Fitting a minibinder to a RinA family transcriptional activator

How does a small helical protein grip a surface where oily, polar and charged groups sit side by side? That is the problem posed by this site on a RinA family phage transcriptional activator from Bacillales. Covering nonpolar side chains is generally favorable, but polar groups that lose their water need new partners.

The target sequence is: MRLTTAIKPRPATFKHIEAELYGYHETKKEIRRLREEILSGGQRDDDDNTGAGSNSTRTPGRPTERIATRLMTDKRLRNLEEIVEAIDNIYDSVPDHYKEMINIKYWSNKNFKWSEVANECFVHPNTATKMRSEVITLIADKLGWR

The starting binder, 64 residues long, is: SLERFLRLYLESYRDSARDYDELVAEARENDTPEVREKIERERERLEKLAPLIEEMAAKIEAEQ

In silico complex, binder last:
């Protein structure tokens, strides 16, 4: 029996990572939205305000308010990217049966019970439970979550 | 990590083989549609897992 460096996360963390798996596609949409927001704000910040014919109907915020908004947006974007990157990394590194399990359980929008996931993946239900725990543990470890 | 995944597939095969044998024995005394359905499910798991286990074992051996 070999000691492992990957430690099963706390129950609340386990549930949190499952929620992130369920929301994976929505998180990717949010990342895209935040990136677009930064690019739009950066373009406006880069414009010299020479005034001739180039106007926005948006009321510009104060300089300190714009800086604070950018810092919070950047932090939110980095957090979401870290989560998606961890999921992508683990998904790409696991065998095909694990990928099938993840797709069926978390990304199919069909509220499958774990026994049904086991049937679809052609594994014993005991094994499906272990595969579930292993995926969540690997993602937690990648993120450094306890 | 690849060895850990193979170990889980082997555990699944063993559990399904055990359950299959128990269900076949049960069917000898109580042959119902429900028991037959369970037997078929375990048989299908065994059929699907065997080639995957062999393929994974060969991949691990080739990489070592």
């Amino acid at each position: 029996m070999r000691l492992t460096t990957a430690i099963k996360p706390r129950p609340a963390t386990f549930k949190h990572i499952e929620a992130e798996l369920y929301g994976y596609h929505e998180t990717k949409k949010e990342i895209r939205r935040l990136r677009e927001e930064i690019l739009s704000g950066g373009q406006r910040d880069d414009d010299d305000n020479t005034g001739a014919g180039s106007n926005s109907t948006r009321t510009p915020g104060r300089p300190t308010e714009r800086i604070a908004t950018r810092l919070m947006t950047d932090k939110r974007l980095r957090n979401l990217e870290e989560i998606v990157e961890a999921i992508d990394n683990i998904y790409d590194s696991v065998p095909d049966h694990y990928k099938e399990m993840i797709n069926i359980k978390y990304w199919s929008n069909k509220n499958f019970k774990w026994s049904e996931v086991a049937n679809e993946c052609f594994v014993h239900p005991n094994t499906a439970t272990k595969m579930r725990s292993e995926v969540i543990t690997l993602i937690a470890d990648k993120l450094g979550w306890r | 990590s690849l060895e850990r995944f193979l170990r889980l597939y082997l555990e699944s095969y063993r559990d399904s083989a055990r359950d299959y044998d128990e269900l076949v024995a049960e069917a000898r005394e109580n042959d119902t549609p429900e028991v037959r359905e369970k037997i078929e499910r375990e048989r299908e798991r065994l059929e699907k897992l065997a080639p995957l286990i062999e393929e994974m074992a060969a991949k691990i051996e080739a990489e070592q």

All structures and binding effects here are model predictions, and experiments might tell a different story. Each round makes one or more replacements in the current lead, the best binder so far, and compares the variant with it.

Round 1. On the binder's first helix, Leu8 rests against target Lys130, Glu11 forms a salt bridge with that lysine, and Ser16 grazes target His124. What does p.Leu8Phe/p.Glu11Arg/p.Ser16Gly do? Result: The variant ranks far lower than the start and cannot be placed reliably on the target. Arginine beside Lys130 plausibly turns attraction into repulsion, though the bulky phenylalanine or helix-loosening glycine could also contribute.

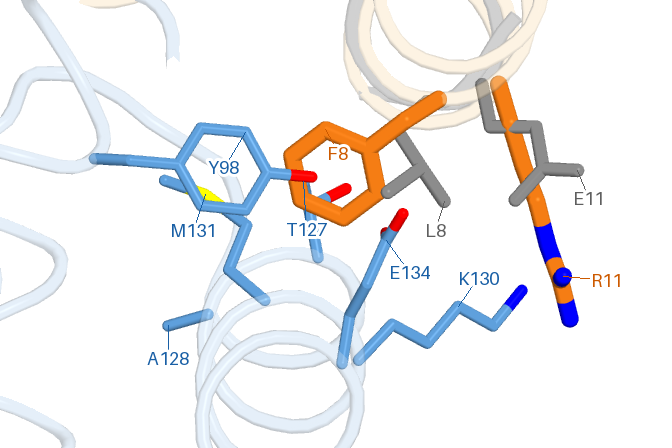
The p.Leu8Phe/p.Glu11Arg replacements overlaid on the earlier pose near target Lys130 and Glu134, with old side chains gray, new ones orange and target residues blue. Each close-up shows one of several predicted models, with close polar atoms joined by dashes; the text counts only contacts that most of the models share.

Round 2. Glu42, on the binder's second helix, only brushes target His124. Does p.Glu42Asn matter? Result: The ranking is essentially unchanged, and the current lead stays. Asn42 makes no lasting contact, while binder Ser12 gains a hydrogen bond to target Thr127. The charge at this peripheral position seems dispensable.

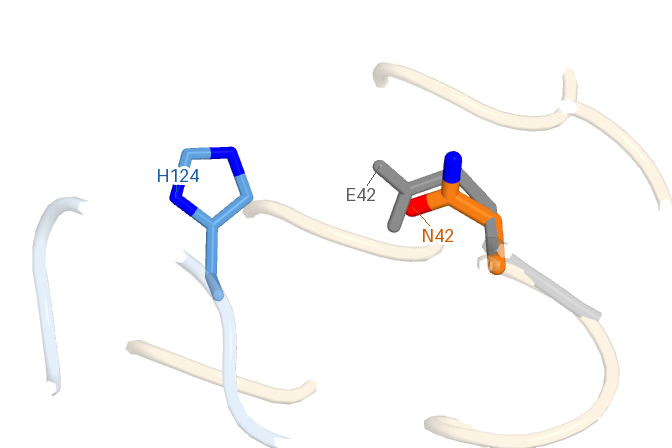
The p.Glu42Asn replacement, shown with target His124.

Round 3. Binder Arg4 forms a salt bridge with target Glu134, while Leu8 and Tyr9 lie against target Lys130 and His97, respectively. How does p.Arg4Leu/p.Leu8Phe/p.Tyr9Gln fare? Result: It underperforms badly in silico, with no dependable bound arrangement. A charge pair and an aromatic contact are given up while position 8 grows, so the cause cannot be singled out.

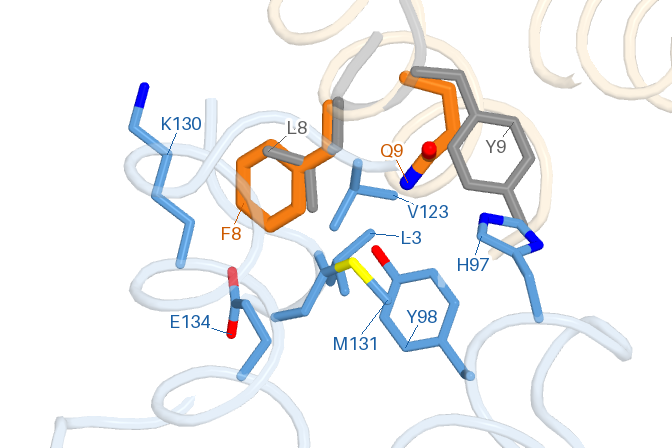
The p.Leu8Phe/p.Tyr9Gln replacements with target His97, Tyr98, Lys130 and Glu134.

Round 4. Binder Phe5 nestles among target Val94, Pro95, Tyr98 and Glu134. Binder Asp15 touches target His124, and binder Arg41 meets target Asn119. What follows from p.Phe5Tyr/p.Asp15Arg/p.Arg41Gln? Result: The variant scores far below the current lead, and its placement is uncertain. Reversing the charge at position 15 is one possible cause, but it is not tested alone.

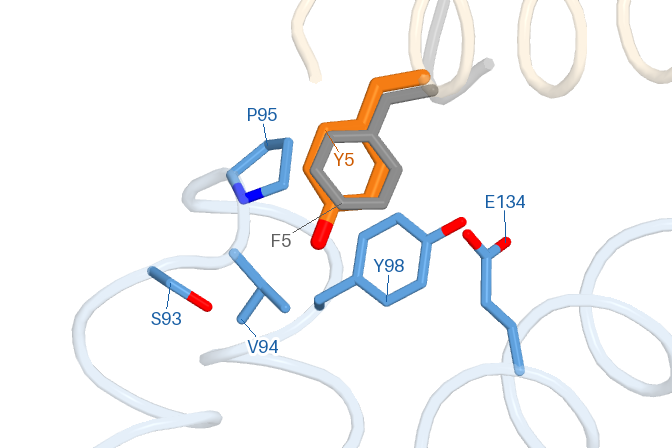
The p.Phe5Tyr replacement overlaid on the earlier pose, with target Val94, Pro95 and Tyr98.

Round 5. Binder Ser16 sits at the fringe of target His124, and Arg41, on the binder's second helix, leans on target Asn119. What happens with p.Ser16Leu/p.Arg41Tyr? Result: This design is expected to be a weaker binder. No trustworthy complex emerges, so contacts cannot explain the cost of these more hydrophobic side chains.

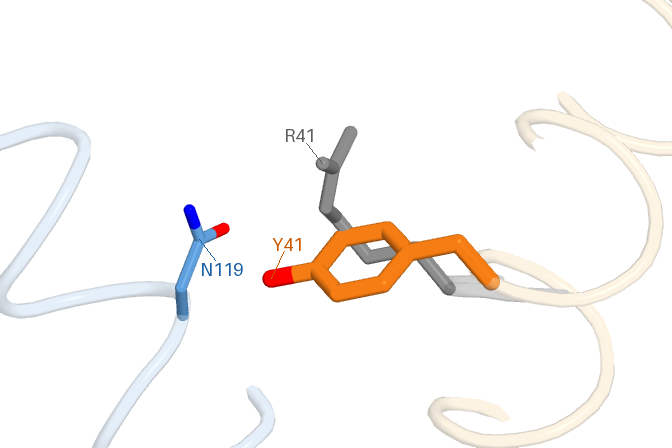
The p.Arg41Tyr replacement with target Asn119.

Round 6. Glu44, on the binder's second helix, lies against the ring of target Phe122. What is the effect of p.Glu44Ile? Result: The variant scores about level with the current lead and is not kept. Ile44 also touches Phe122, which suggests that either glutamate's carbon stem or a branched hydrocarbon can serve here.

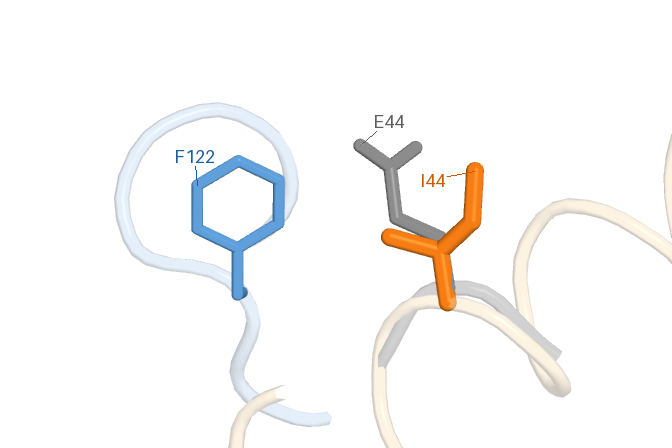
The p.Glu44Ile replacement with target Phe122.

Round 7. Ser12, on the binder's first helix, hydrogen-bonds to the backbone of target His124 and sits against target Thr127. How does p.Ser12Leu compare? Result: It ranks far lower, with no convincing docked structure. Leucine has no hydroxyl and needs much more room, so this single replacement probably both removes the backbone bond and crowds a close approach between the proteins.

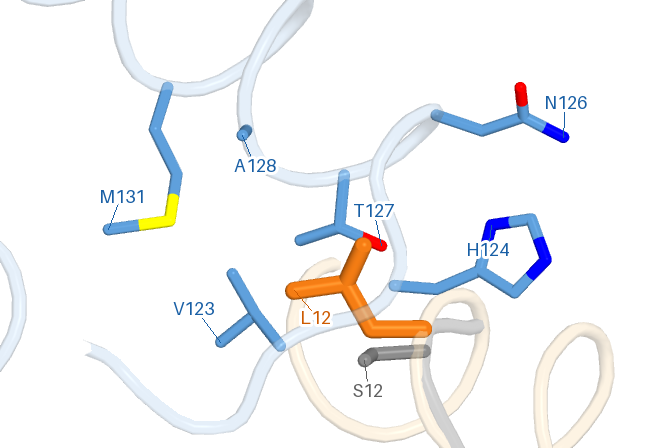
The p.Ser12Leu replacement overlaid on the earlier pose, with target Val123, His124 and Thr127.

Round 8. Binder Tyr9 contacts target His97, binder Ser16 skims target His124, and Met56 on the binder's second helix covers target Pro95. Where does p.Tyr9Gln/p.Ser16Gln/p.Met56Phe land? Result: It scores far below the current lead, and its binding geometry is unresolved. As in round 3, losing the Tyr9 ring is a suspect, though other replacements accompany it both times.

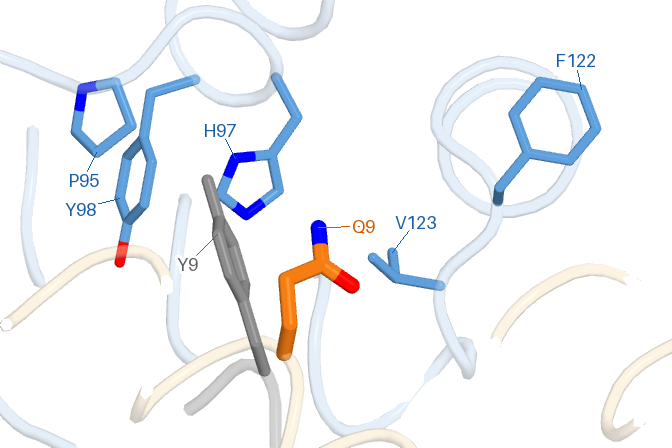
The p.Tyr9Gln replacement with target Pro95, His97 and Tyr98.

Round 9. Binder Arg4 pairs its charge with target Glu134, and Leu52 on the binder's second helix touches target His97. What comes of p.Arg4Met/p.Leu52Val? Result: The variant outperforms the start in silico and becomes the current lead. Met4 lies along target Glu134 and reaches target Thr4, while the smaller Val52 retains the His97 contact. The salt bridge appears dispensable, although either replacement could account for the gain.

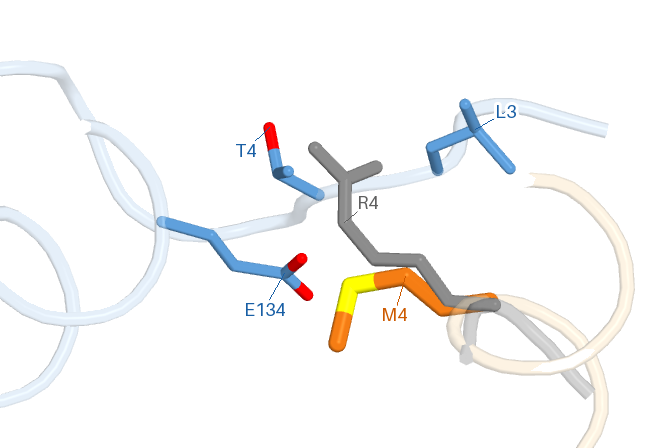
The p.Arg4Met replacement with target Leu3, Thr4 and Glu134.

Round 10. On the binder's first helix, Glu3 and Arg7 have no persistent target partner, and Ser16 scarcely reaches target His124. Does p.Glu3Lys/p.Arg7Met/p.Ser16Ala make a difference? Result: It ranks lower than the current lead. Lys3 and Met7 find no steady partner either, Ala16 remains marginal, and binder Ser12 gains a hydrogen bond to target Thr127. These contacts do not explain the decline.

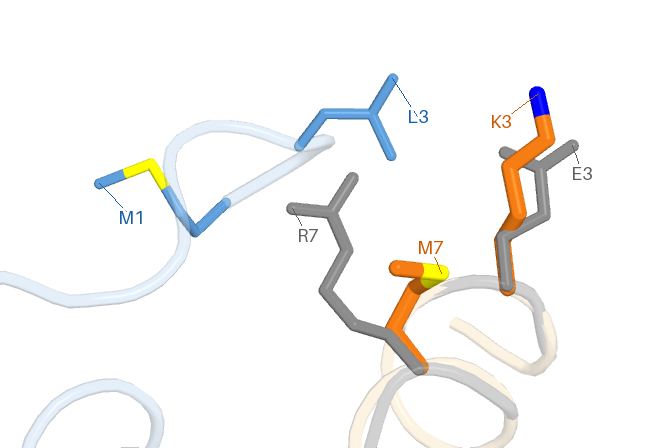
The p.Glu3Lys/p.Arg7Met replacements with target Met1 and Leu3.

Round 11. Arg45, on the binder's second helix, stretches across target Phe122, Val123 and His124, hydrogen-bonding to target Asn119 and the Val123 backbone. What does p.Arg45Phe bring? Result: A much weaker binder is expected, and no reliable pose is found. Phenylalanine offers a flat surface but no side-chain hydrogen bond donor, so the loss of arginine's polar links is a likely cause.

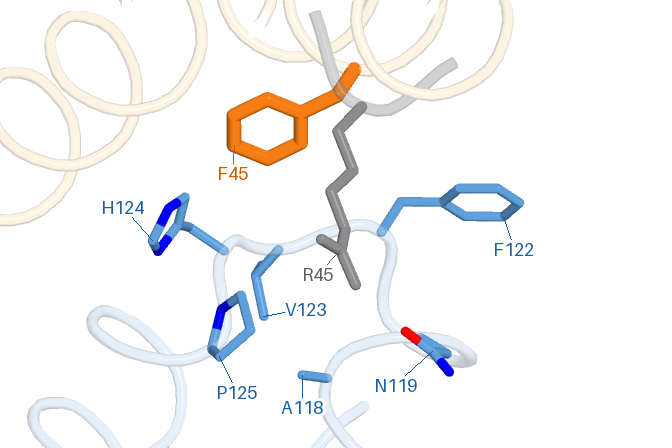
The p.Arg45Phe replacement with target Asn119, Phe122, Val123 and His124.

Round 12. Leu8, on the binder's first helix, presses its hydrocarbon side chain against target Lys130. How does the design respond to p.Leu8Thr? Result: It scores far above the current lead and takes its place. Thr8 keeps the Lys130 contact and also touches and hydrogen-bonds to target Glu134. Elsewhere, binder Phe5 reaches target Leu138, and binder Tyr9 and Ser12 gain hydrogen bonds to target His97 and Thr127, respectively, while binder Met4 leaves target Thr4. A small hydroxyl-bearing residue probably suits these charged neighbors and lets the helix settle, a reading consistent with the poor showing of both Phe8 variants.

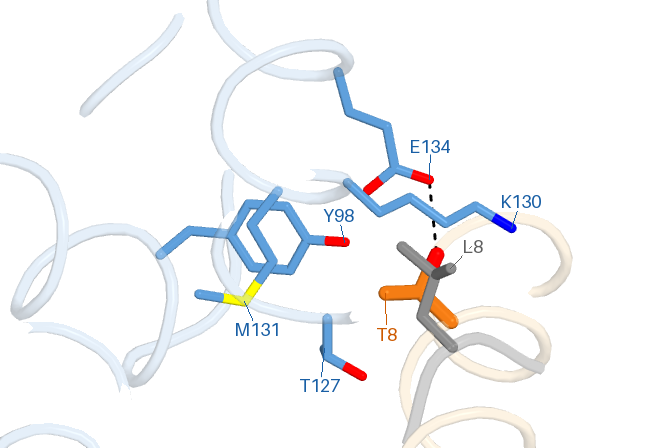
The p.Leu8Thr replacement with target Tyr98, Lys130 and Glu134.

Round 13. Binder Phe5 now contacts target Val94, Pro95, Tyr98 and Leu138, while binder Glu44 and Met56 meet target Phe122 and Pro95, respectively. What does p.Phe5Tyr/p.Glu44Leu/p.Met56Tyr yield? Result: The variant ranks higher and is carried forward as the current lead. Tyr5 keeps those partners except Leu138, Leu44 rests on Phe122, and Tyr56 covers Pro95. Binder Asp15 also gains a hydrogen bond to target Asn126. Aromatic rings often pair well with proline, which may help, but the credit cannot be divided. The presence of Tyr5 here suggests that round 4 suffered from its other replacements or its different background.

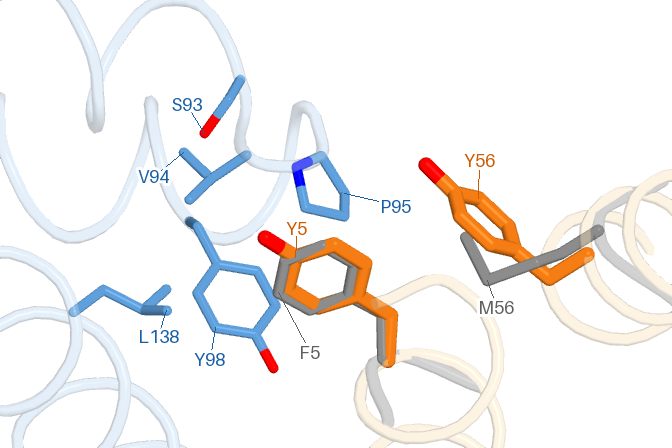
The p.Phe5Tyr/p.Met56Tyr replacements with target Val94, Pro95, Tyr98 and Leu138.

Round 14. On the binder's first helix, Arg7 makes glancing contact with target Thr5, and Asp19 hydrogen-bonds to target His124. What happens when p.Arg7Glu/p.Asp19Arg reverses both charges? Result: The design underperforms by a wide margin in silico. Glu7 only grazes target Lys130, Arg19 has no stable partner, and binder Asp15 loses its bond to target Asn126. Disruption of the polar network around His124 is a plausible reason, though position 7 may contribute.

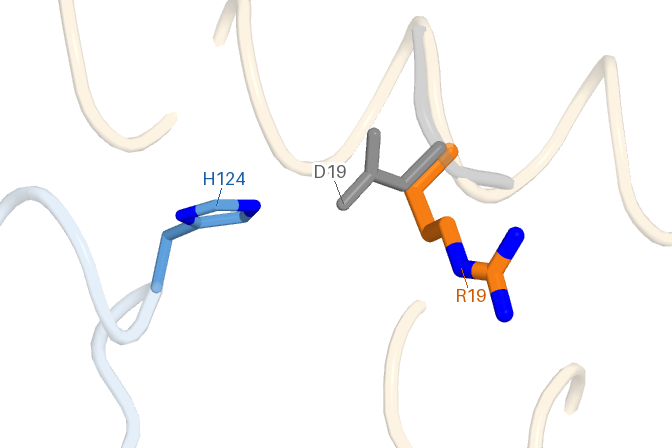
The p.Asp19Arg replacement with target His124.

Round 15. Binder Glu11 forms a salt bridge with target Lys130, binder Ser12 bonds to target Thr127 and the His124 backbone, and binder Leu44 touches target Phe122. How does p.Glu11Ser/p.Ser12Val/p.Leu44Tyr turn out? Result: It ranks far lower, without a well-defined complex. Valine, like leucine in round 7, lacks serine's hydroxyl and adds bulk, which may explain the drop. Removing the charge at 11 or enlarging residue 44 could also matter.

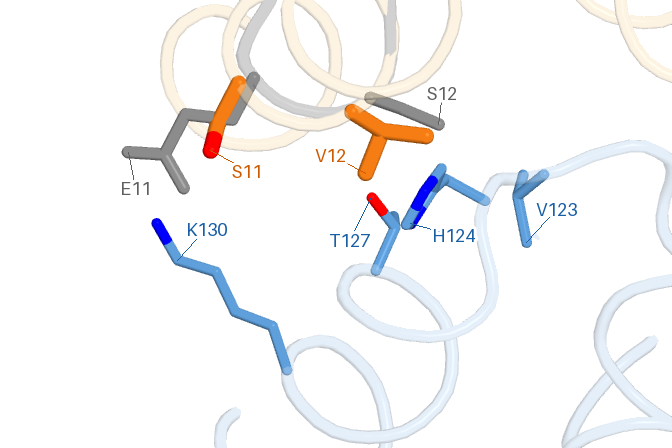
The p.Glu11Ser/p.Ser12Val replacements overlaid on the earlier pose, with target His124, Thr127 and Lys130.

Round 16. Binder Arg45 still spans target Phe122 through His124 and bonds to target Asn119 and the Val123 backbone. What does p.Arg45Phe do in this newer background? Result: The variant scores below the current lead. This time a pose is predicted, with Phe45 against Phe122 and Val123 but without the hydrogen bonds or the His124 contact. Packing alone apparently cannot replace arginine, although the revised interface may soften the loss.

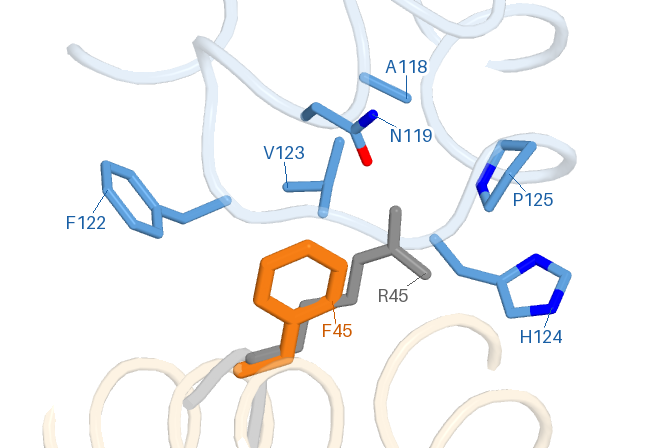
The p.Arg45Phe replacement, shown with target Asn119, Phe122, Val123 and His124.

Round 17. Binder Leu44 sits against target Phe122. Does shifting its branch point with p.Leu44Ile change anything? Result: The two designs rank about equally, and leucine stays. Ile44 keeps the same contact, again suggesting that this position is tolerant of shape.

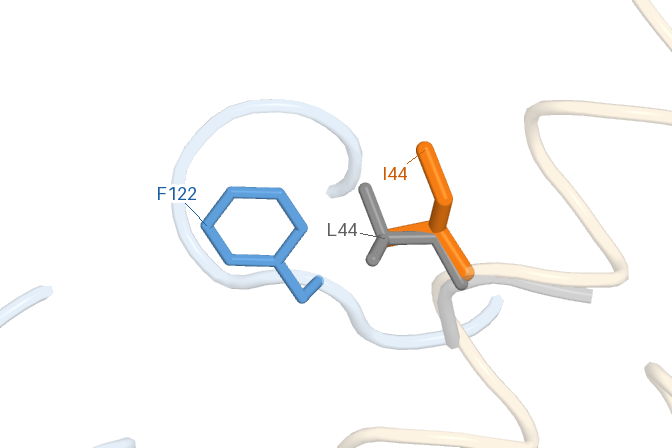
The p.Leu44Ile replacement with target Phe122.

The best design overall comes from round 13 and carries p.Arg4Met/p.Phe5Tyr/p.Leu8Thr/p.Glu44Leu/p.Leu52Val/p.Met56Tyr. It ranks far higher than the start, and its interface is predicted with confidence.

Its sequence is: SLEMYLRTYLESYRDSARDYDELVAEARENDTPEVREKIERERLRLEKLAPVIEEYAAKIEAEQ

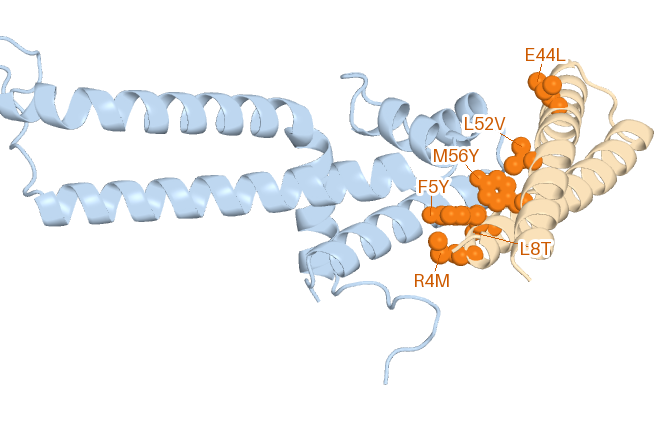
The whole final complex, with the target pale blue, the binder pale orange and side chains that differ from the start as orange spheres.

So what does this target want? Along the binder's first helix, the predictions favor small hydroxyl-bearing residues at positions 8 and 12: threonine to bond with target Glu134, and serine to reach target Thr127 and the His124 backbone. On the second helix, they favor Arg45, which bonds to target Asn119 and the Val123 backbone. Single replacements support each of these choices.

With less certainty, since the evidence comes from combined replacements, the predictions favor acidic binder residues at 11, 15 and 19, facing target Lys130, Asn126 and His124. They also favor aromatic rings at 5, 9 and 56 around target Pro95, His97 and Tyr98, accompanied by nonpolar Met4 and Val52 on the binder. Position 44 is flexible, accepting glutamate, leucine or isoleucine against target Phe122. The changes they discourage are bulky hydrophobic residues at 8 or 12, phenylalanine at 45 and, more tentatively, glutamine at 9 or arginine in place of the acids at 11, 15 and 19.